Mutating a nanobody against a Mur ligase domain

The surface this nanobody covers is a short helix and its neighbouring loops, where hydrophobic side chains lie among charged ones. It belongs to a Mur ligase N-terminal catalytic domain-containing protein from the Terrabacteria group. Every structure and outcome here is computed, and none is measured.

Target sequence: MTYYFIGIKGSGMSSLAQIMHGLGYDVMGSDKNEHFFTEVELIKKGIKIVDFNADNIKENMIIVQGNAFNDDQKKW

Starting nanobody: QVQLVESGGGLVQAGGSLRLSCAASGFTSSYSHMHWYRQAPGKEREWVAAIDLKGKNTHYADSVKGRFTISRDNAKNTVYLQMNSLKPEDTAVYYCNVWDNKAKYPQSDYWGQGTQVTVSA

Computed backbone of the complex, before any changes:
């Protein structure tokens, strides 16, 4: 079971992703490649951050979507 | 196929320096980040440092901050880890890792075979 966060660098999304990771769930997500301060703890914990791509979505995933401000954030 | 080759490991006395290299080949897309991990005997692999592709933003584990510097040569598609003020606690196999952010999950994650760093007291 993998939790996939769309816009994982959003402050609420990044906090939730870290909580889920700390509870032992598989966690990853998508966001822009541009630096944002929330990425620091995600990277430190080994939580993968990939480009938006619908092909990253698999049947065994739970999709979590946040209120990120970016045209590409509507992608997966 | 993406391939990663680490080099530059070796035996060094405490207080010394080493520079590790990670050369990437076999892909046409940029990674979002390149990472260094390390694994000491009998311990779990731990994250050491990361560098992003565009902003050259760098991130370090607390245990190496101020001693290690990660850098990238985009023309050579190579990432370096400059390790200064080495301590016996830094003894480990060092691995480089990339997330190819354009590759489909789960095939976005690639690892090298590692290079041994041994720091003697």
């Amino acid at each position: 079971m993998t939790y996939y966060f769309i816009g994982i660098k959003g402050s609420g999304m990044s906090s939730l992703a870290q909580i889920m990771h700390g509870l032992g769930y598989d966690v990853m997500g998508s966001d822009k490649n541009e630096h944002f301060f929330t990425e620091v703890e995600l990277i430190k914990k080994g939580i993968k951050i990939v480009d938006f791509n619908a092909d990253n979505i698999k049947e065994n995933m739970i999709i979590v979507q946040g209120n990120a401000f970016n045209d590409d954030q509507k992608k997966w | 196929q993406v391939q990663l080759v680490e080099s530059g490991g070796g035996l060094v006395q405490a207080g010394g320096s080493l520079r590790l290299s990670c050369a990437a080949s076999g892909f046409t897309s940029s990674y979002s980040h390149m990472h260094w991990y390390r694994q000491a005997p009998g311990k779990e692999r731990e994250w050491v440092a990361a560098i992003d592709l565009k902003g050259k933003n760098t991130h370090y584990a607390d245990s190496v901050k101020g001693r290690f510097t990660i850098s990238r040569d985009n023309a050579k598609n190579t990432v370096y880890l400059q390790m200064n003020s080495l301590k016996p606690e830094d003894t480990a196999v060092y691995y480089c890792n990339v997330w190819d952010n354009k590759a489909k999950y789960p095939q976005s994650d690639y690892w090298g075979q590692g290079t041994q760093v041994t720091v003697s007291a």

Numbering runs sequentially along each chain, without an antibody scheme. In the starting model, the nanobody's framework and first two binding loops, CDR1 and CDR2, meet the target around Glu39, Ile43 and Lys44, while CDR3 lies along target Gly46 to Asp51. All mutations are in the nanobody, and each design is compared with the incumbent, the best so far.

What do Ser32Asn in CDR1 and Asp109Leu in CDR3 do? Together they are predicted to be harmful, leaving no reliable pose. Ser32 only grazes the target, but Asp109 forms a salt bridge with target Lys48. Leucine cannot pair with that charge, which may explain the result.

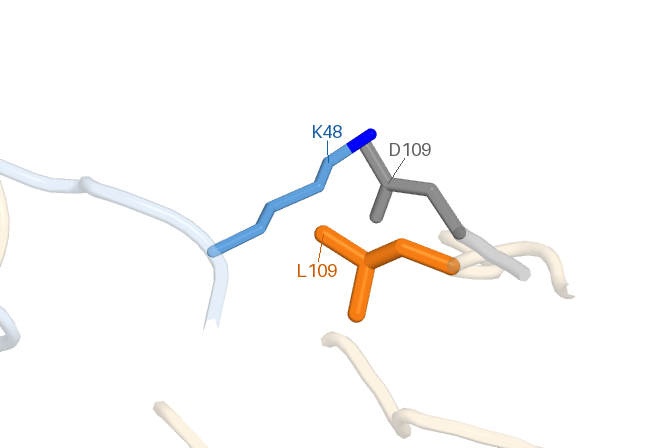
Asp109Leu, laid onto the earlier pose near target Lys48, with the old side chain gray, the new one orange and target residues blue. These views use one predicted model apiece and draw its polar contacts as dashes; the description keeps to bonds found in a majority of the models.

How do Asp52Gly and Leu53Ala in CDR2 fare? They are expected to reduce affinity, and the binder's placement becomes uncertain. Asp52 just brushes target Asn33 and Leu53 has no steady partner, so contacts explain little. Glycine may loosen the loop.

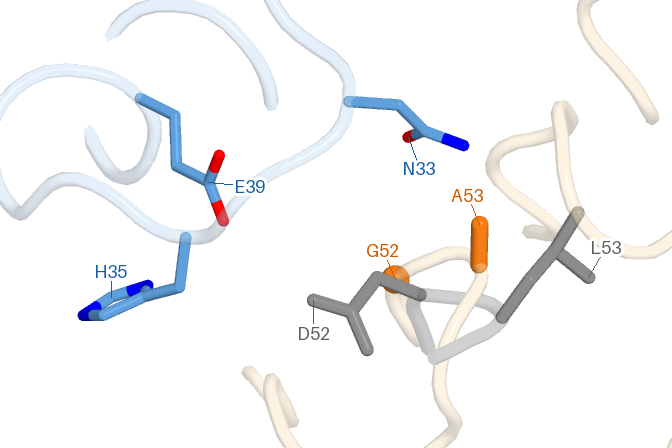
Asp52Gly and Leu53Ala near target Asn33, His35 and Glu39.

What about His35Met in CDR1 with Asp52Ala? This pair is predicted to be harmful, again without a dependable pose. Nanobody His35 only skims target Ile43. Both designs that replace Asp52 suffer, hinting at a role in loop shape, though neither isolates it.

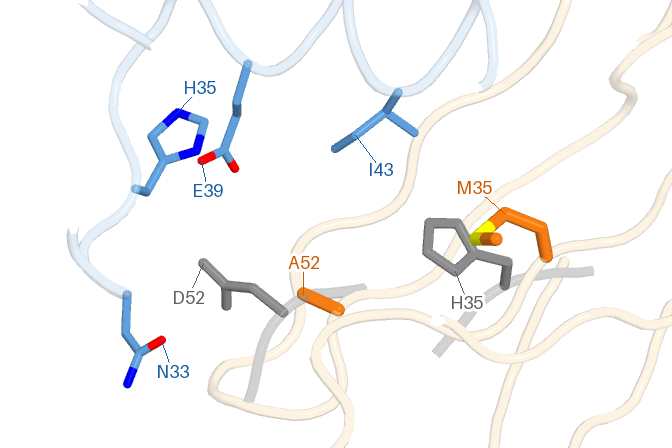
His35Met and Asp52Ala near target Asn33, His35, Glu39 and Ile43.

What follows from His33Tyr in CDR1 and Lys104Arg in CDR3? They are predicted to be harmless, with no gain, so the incumbent stays. Tyrosine keeps histidine's packing on target Ile43, and also rests against and hydrogen-bonds to target Glu39. Arg104, like the lysine, makes only glancing contact.

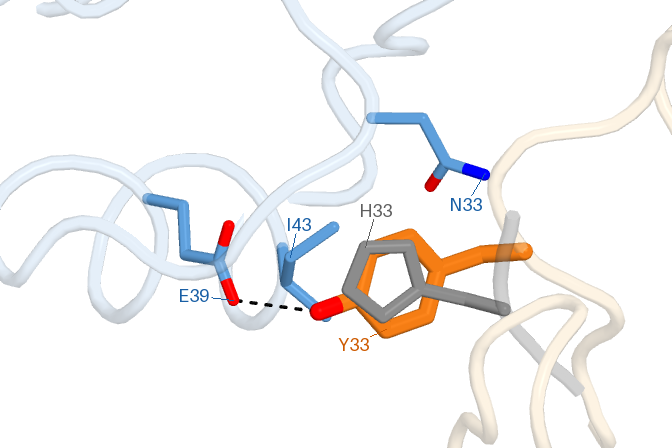
His33Tyr near target Asn33, Glu39 and Ile43.

How does the binder respond to Asn57Lys in CDR2 and Lys102Asn in CDR3? Affinity is expected to fall, and no trustworthy pose emerges. Asn57 lies against target His35, which may be a poor neighbour for lysine. Losing Lys102 also removes a positive charge near target Asp51.

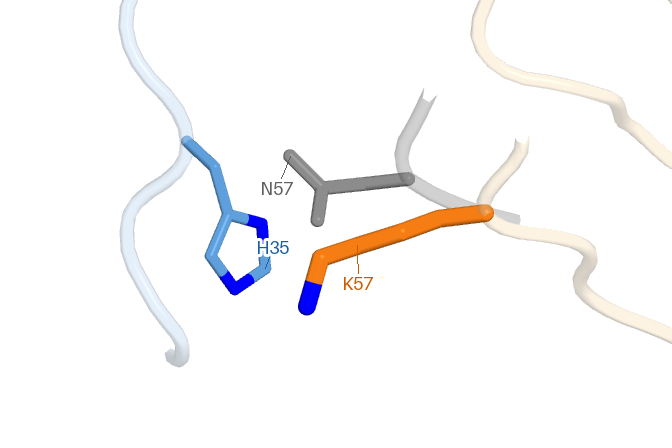
Asn57Lys beside target His35.

What happens with Asn57Phe and, in CDR3, Asn101Arg? The pair is predicted to be helpful and becomes the incumbent. In a shifted pose, Phe57 offers target His35 an aromatic face. Asn101 contacts target Val50 and hydrogen-bonds to Asp51; arginine keeps both partners and forms a salt bridge and a backbone-to-backbone hydrogen bond with Asp51. It also reaches target Asn33 and the backbones of Asp31, Lys32 and Ile49. Its length and charge seem well suited here, although Phe57 may share the credit.

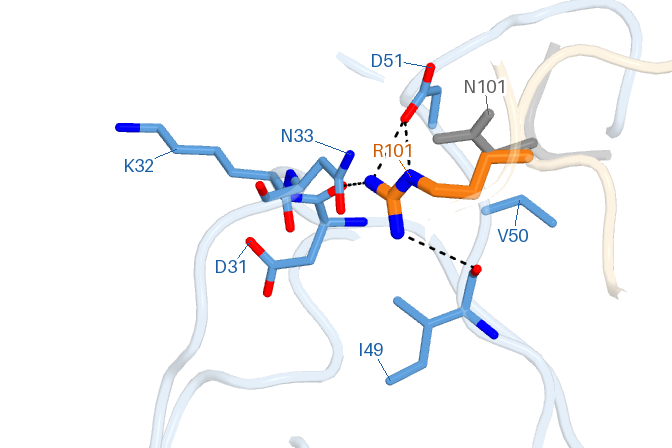
Asn101Arg among target Asp31, Lys32, Asn33, Ile49, Val50 and Asp51.

Where do Ala50Gly in CDR2 and Trp99Leu in CDR3 lead? They are expected to reduce affinity. Glycine gives up a faint contact with target Ile43. Tryptophan spreads over target Gly46, Ile47 and Lys48, whereas leucine covers Lys48 and Ile49, so this stretch may prefer a broad ring.

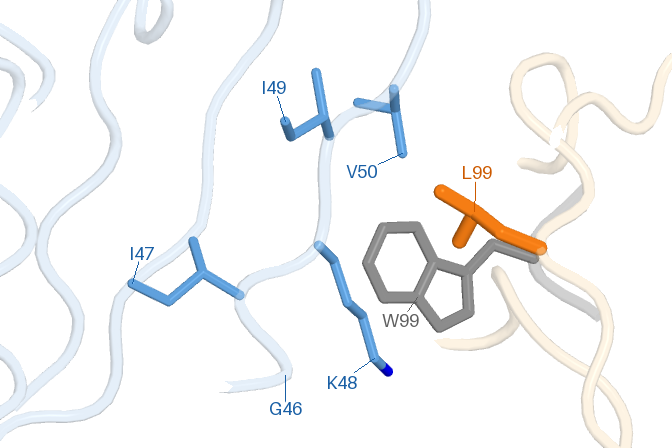
Trp99Leu beside target Gly46 through Val50.

What comes of Arg101His and Tyr105Gln, both in CDR3? The design is predicted to be harmful. The pose moves, and histidine rests on target Asp51 and Asn53 without arginine's salt bridge or hydrogen bonds. Tyr105 packs against target Met28, Asn56, Lys58 and Met61, while glutamine finds no steady partner. Either loss could matter.

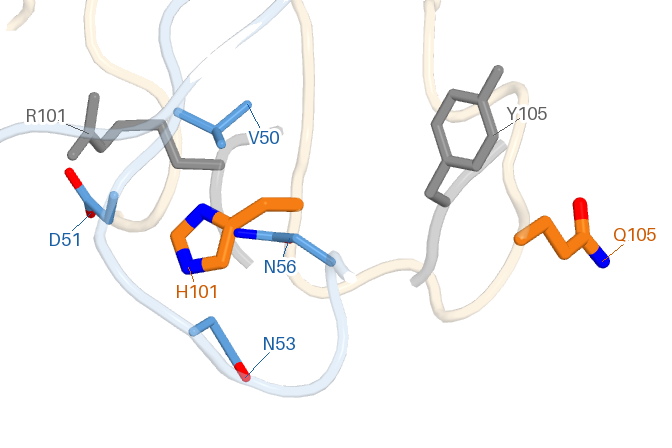
Arg101His and Tyr105Gln near target Val50, Asp51, Asn53 and Asn56, with the old binder laid onto the new pose.

And Trp99Tyr with Ala103Arg in CDR3? These are expected to enhance affinity, and both are carried forward. Tyrosine lies on target Lys48 and Ile49 and hydrogen-bonds to the Ile49 backbone, combining a ring with a polar tip. Arg103 reaches target Val50, where alanine only brushed Asn56. The gain comes despite Arg101 losing its bonds to the target's Asp31 and Ile49 backbones, and Tyr105 leaving target Met28.

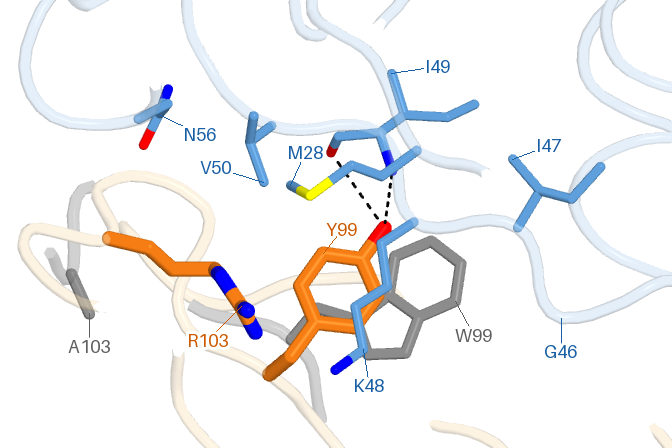
Trp99Tyr and Ala103Arg near target Lys48, Ile49, Val50 and Asn56.

What is the effect of Leu53Asn with Pro106Tyr in CDR3? It is predicted to be very harmful. Position 53 still grazes target Asn33, Tyr106 gains a contact with target Lys58 that proline lacks, and Arg101 recovers both lost bonds. Contacts do not explain the drop; perhaps proline's rigidity shapes CDR3.

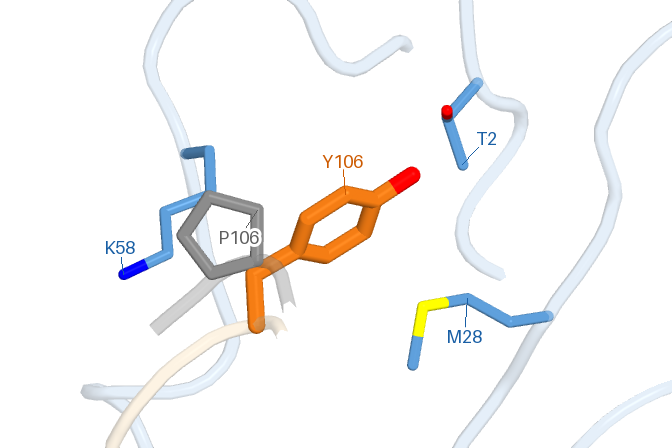
Pro106Tyr near target Thr2, Met28 and Lys58.

How do Leu53Arg and Phe57Ile perform? They are expected to reduce affinity. Arg53 loses leucine's slight touch on target Asn33, and isoleucine still meets target His35, but without a ring, which may matter. Elsewhere Arg101 packs less on target Asp51, and new polar contacts, including one from nanobody Asp62 to target Lys44, apparently do not compensate.

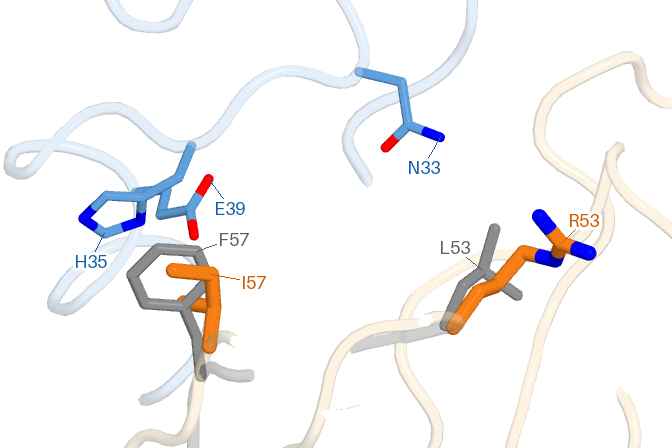
Phe57Ile and Leu53Arg near target Asn33, His35 and Glu39.

What if Leu53Arg comes with Asp109Tyr? A large fall in affinity is expected. Position 53 remains marginal, and tyrosine touches target Lys48 without aspartate's salt bridge. Arg101 also loses its backbone bond to target Asp51, though Lys104 gains a salt bridge to target Asp55. As with Asp109Leu, the missing negative charge is a plausible cause.

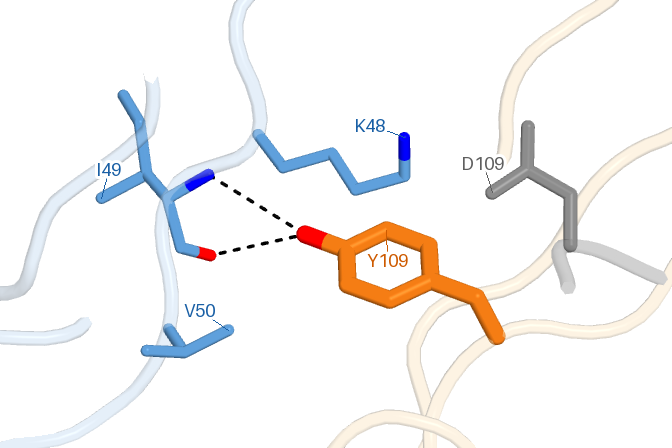
Asp109Tyr near target Lys48, Ile49 and Val50.

What do Tyr99Leu and Arg101Phe bring? They are predicted to be very harmful, and the model cannot place the binder reliably. Neither hydrophobic side chain can reproduce tyrosine's hydrogen bond to target Ile49 or arginine's salt bridge to target Asp51, so two likely anchors go at once.

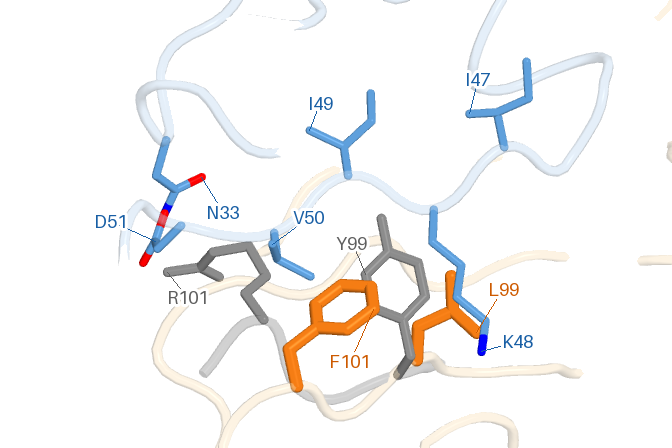
Arg101Phe and Tyr99Leu near target Asn33, Lys48, Ile49 and Asp51.

How does Lys102Arg with Arg103Ala turn out? It is predicted to be helpful and becomes the incumbent. Lys102 has no steady partner, but arginine packs against target Asp51 and gives it a second salt bridge. The restored Ala103 leaves target Val50 and just brushes Asn56. Nanobody His33 gains a hydrogen bond to target Glu39, and Tyr105 settles on target Met28 and Lys58. Arginine seems better placed at 102 than at 103.

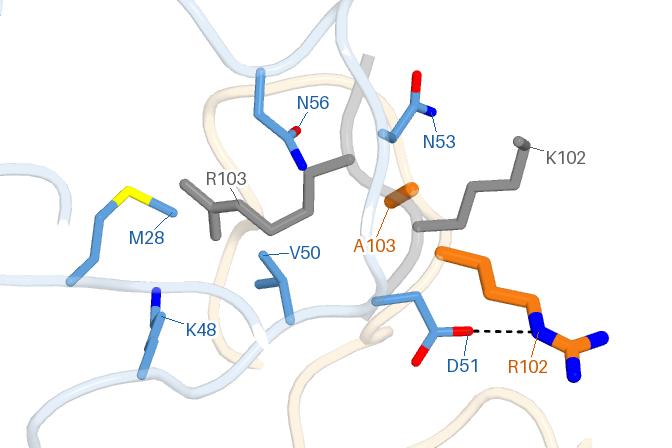
Arg103Ala and Lys102Arg near target Val50, Asp51, Asn53 and Asn56.

What about Phe57Ser with Gln107Arg in CDR3? They are expected to reduce affinity sharply. Small serine loses touch with target His35. Gln107 packs on target Val50, hydrogen-bonds to Asn56 and bonds to Lys48 through its own backbone; arginine keeps none of this. The salt bridge from Arg102 to target Asp51 also disappears.

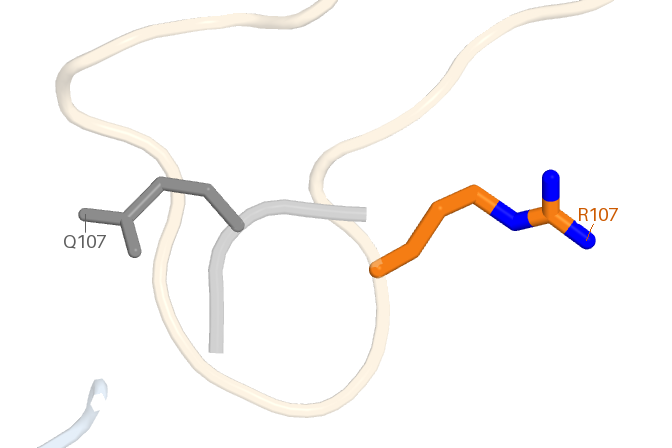
Gln107Arg, with the old binder laid onto the new pose and no target residue close enough to draw.

How do Phe57Met and Tyr99Phe compare? They are predicted to be very harmful. Methionine still contacts target His35, but phenylalanine at 99 keeps only target Lys48, losing the packing and hydrogen bond at Ile49. Nanobody His33 also releases target Glu39. The missing hydroxyl at 99 and the missing ring at 57 are both candidates.

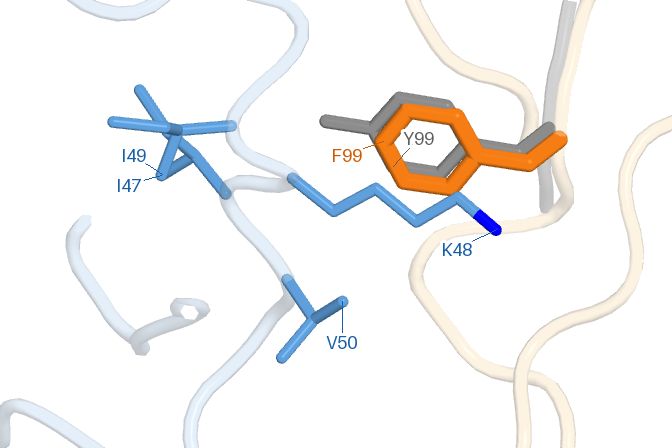
Tyr99Phe beside target Ile47, Lys48, Ile49 and Val50.

The best design overall carries Asn57Phe, Trp99Tyr, Asn101Arg and Lys102Arg. It is predicted to bind far better than the start, with a confidently modelled interface.

Final nanobody: QVQLVESGGGLVQAGGSLRLSCAASGFTSSYSHMHWYRQAPGKEREWVAAIDLKGKFTHYADSVKGRFTISRDNAKNTVYLQMNSLKPEDTAVYYCNVYDRRAKYPQSDYWGQGTQVTVSA

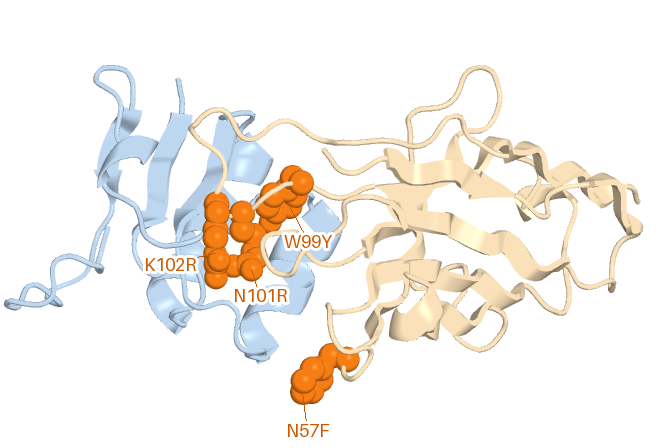
The whole final complex, with the target pale blue, the binder pale orange and side chains that differ from the start as orange spheres.

What does this target want from a binder? Since mutations come in pairs, each preference is an inference. The predictions favor arginines at 101 and 102 around target Asp51, aspartate at 109 opposite target Lys48, tyrosine at 99 bonding to the target's Ile49 backbone, and an aromatic ring at 57 against target His35. They also favor keeping Tyr105 on target Met28 and Met61, and Gln107 by target Val50 and Asn56. Nanobody His33, His35 and Trp47 cover target Ile43, with tyrosine tolerated at 33.

The predictions argue against leucine at 99, removing the charge at 101 or 109, and dropping the ring at 57. They also suggest leaving Asp52, Leu53 and Pro106 alone, since every design that changes them does worse despite their scant contact with the target.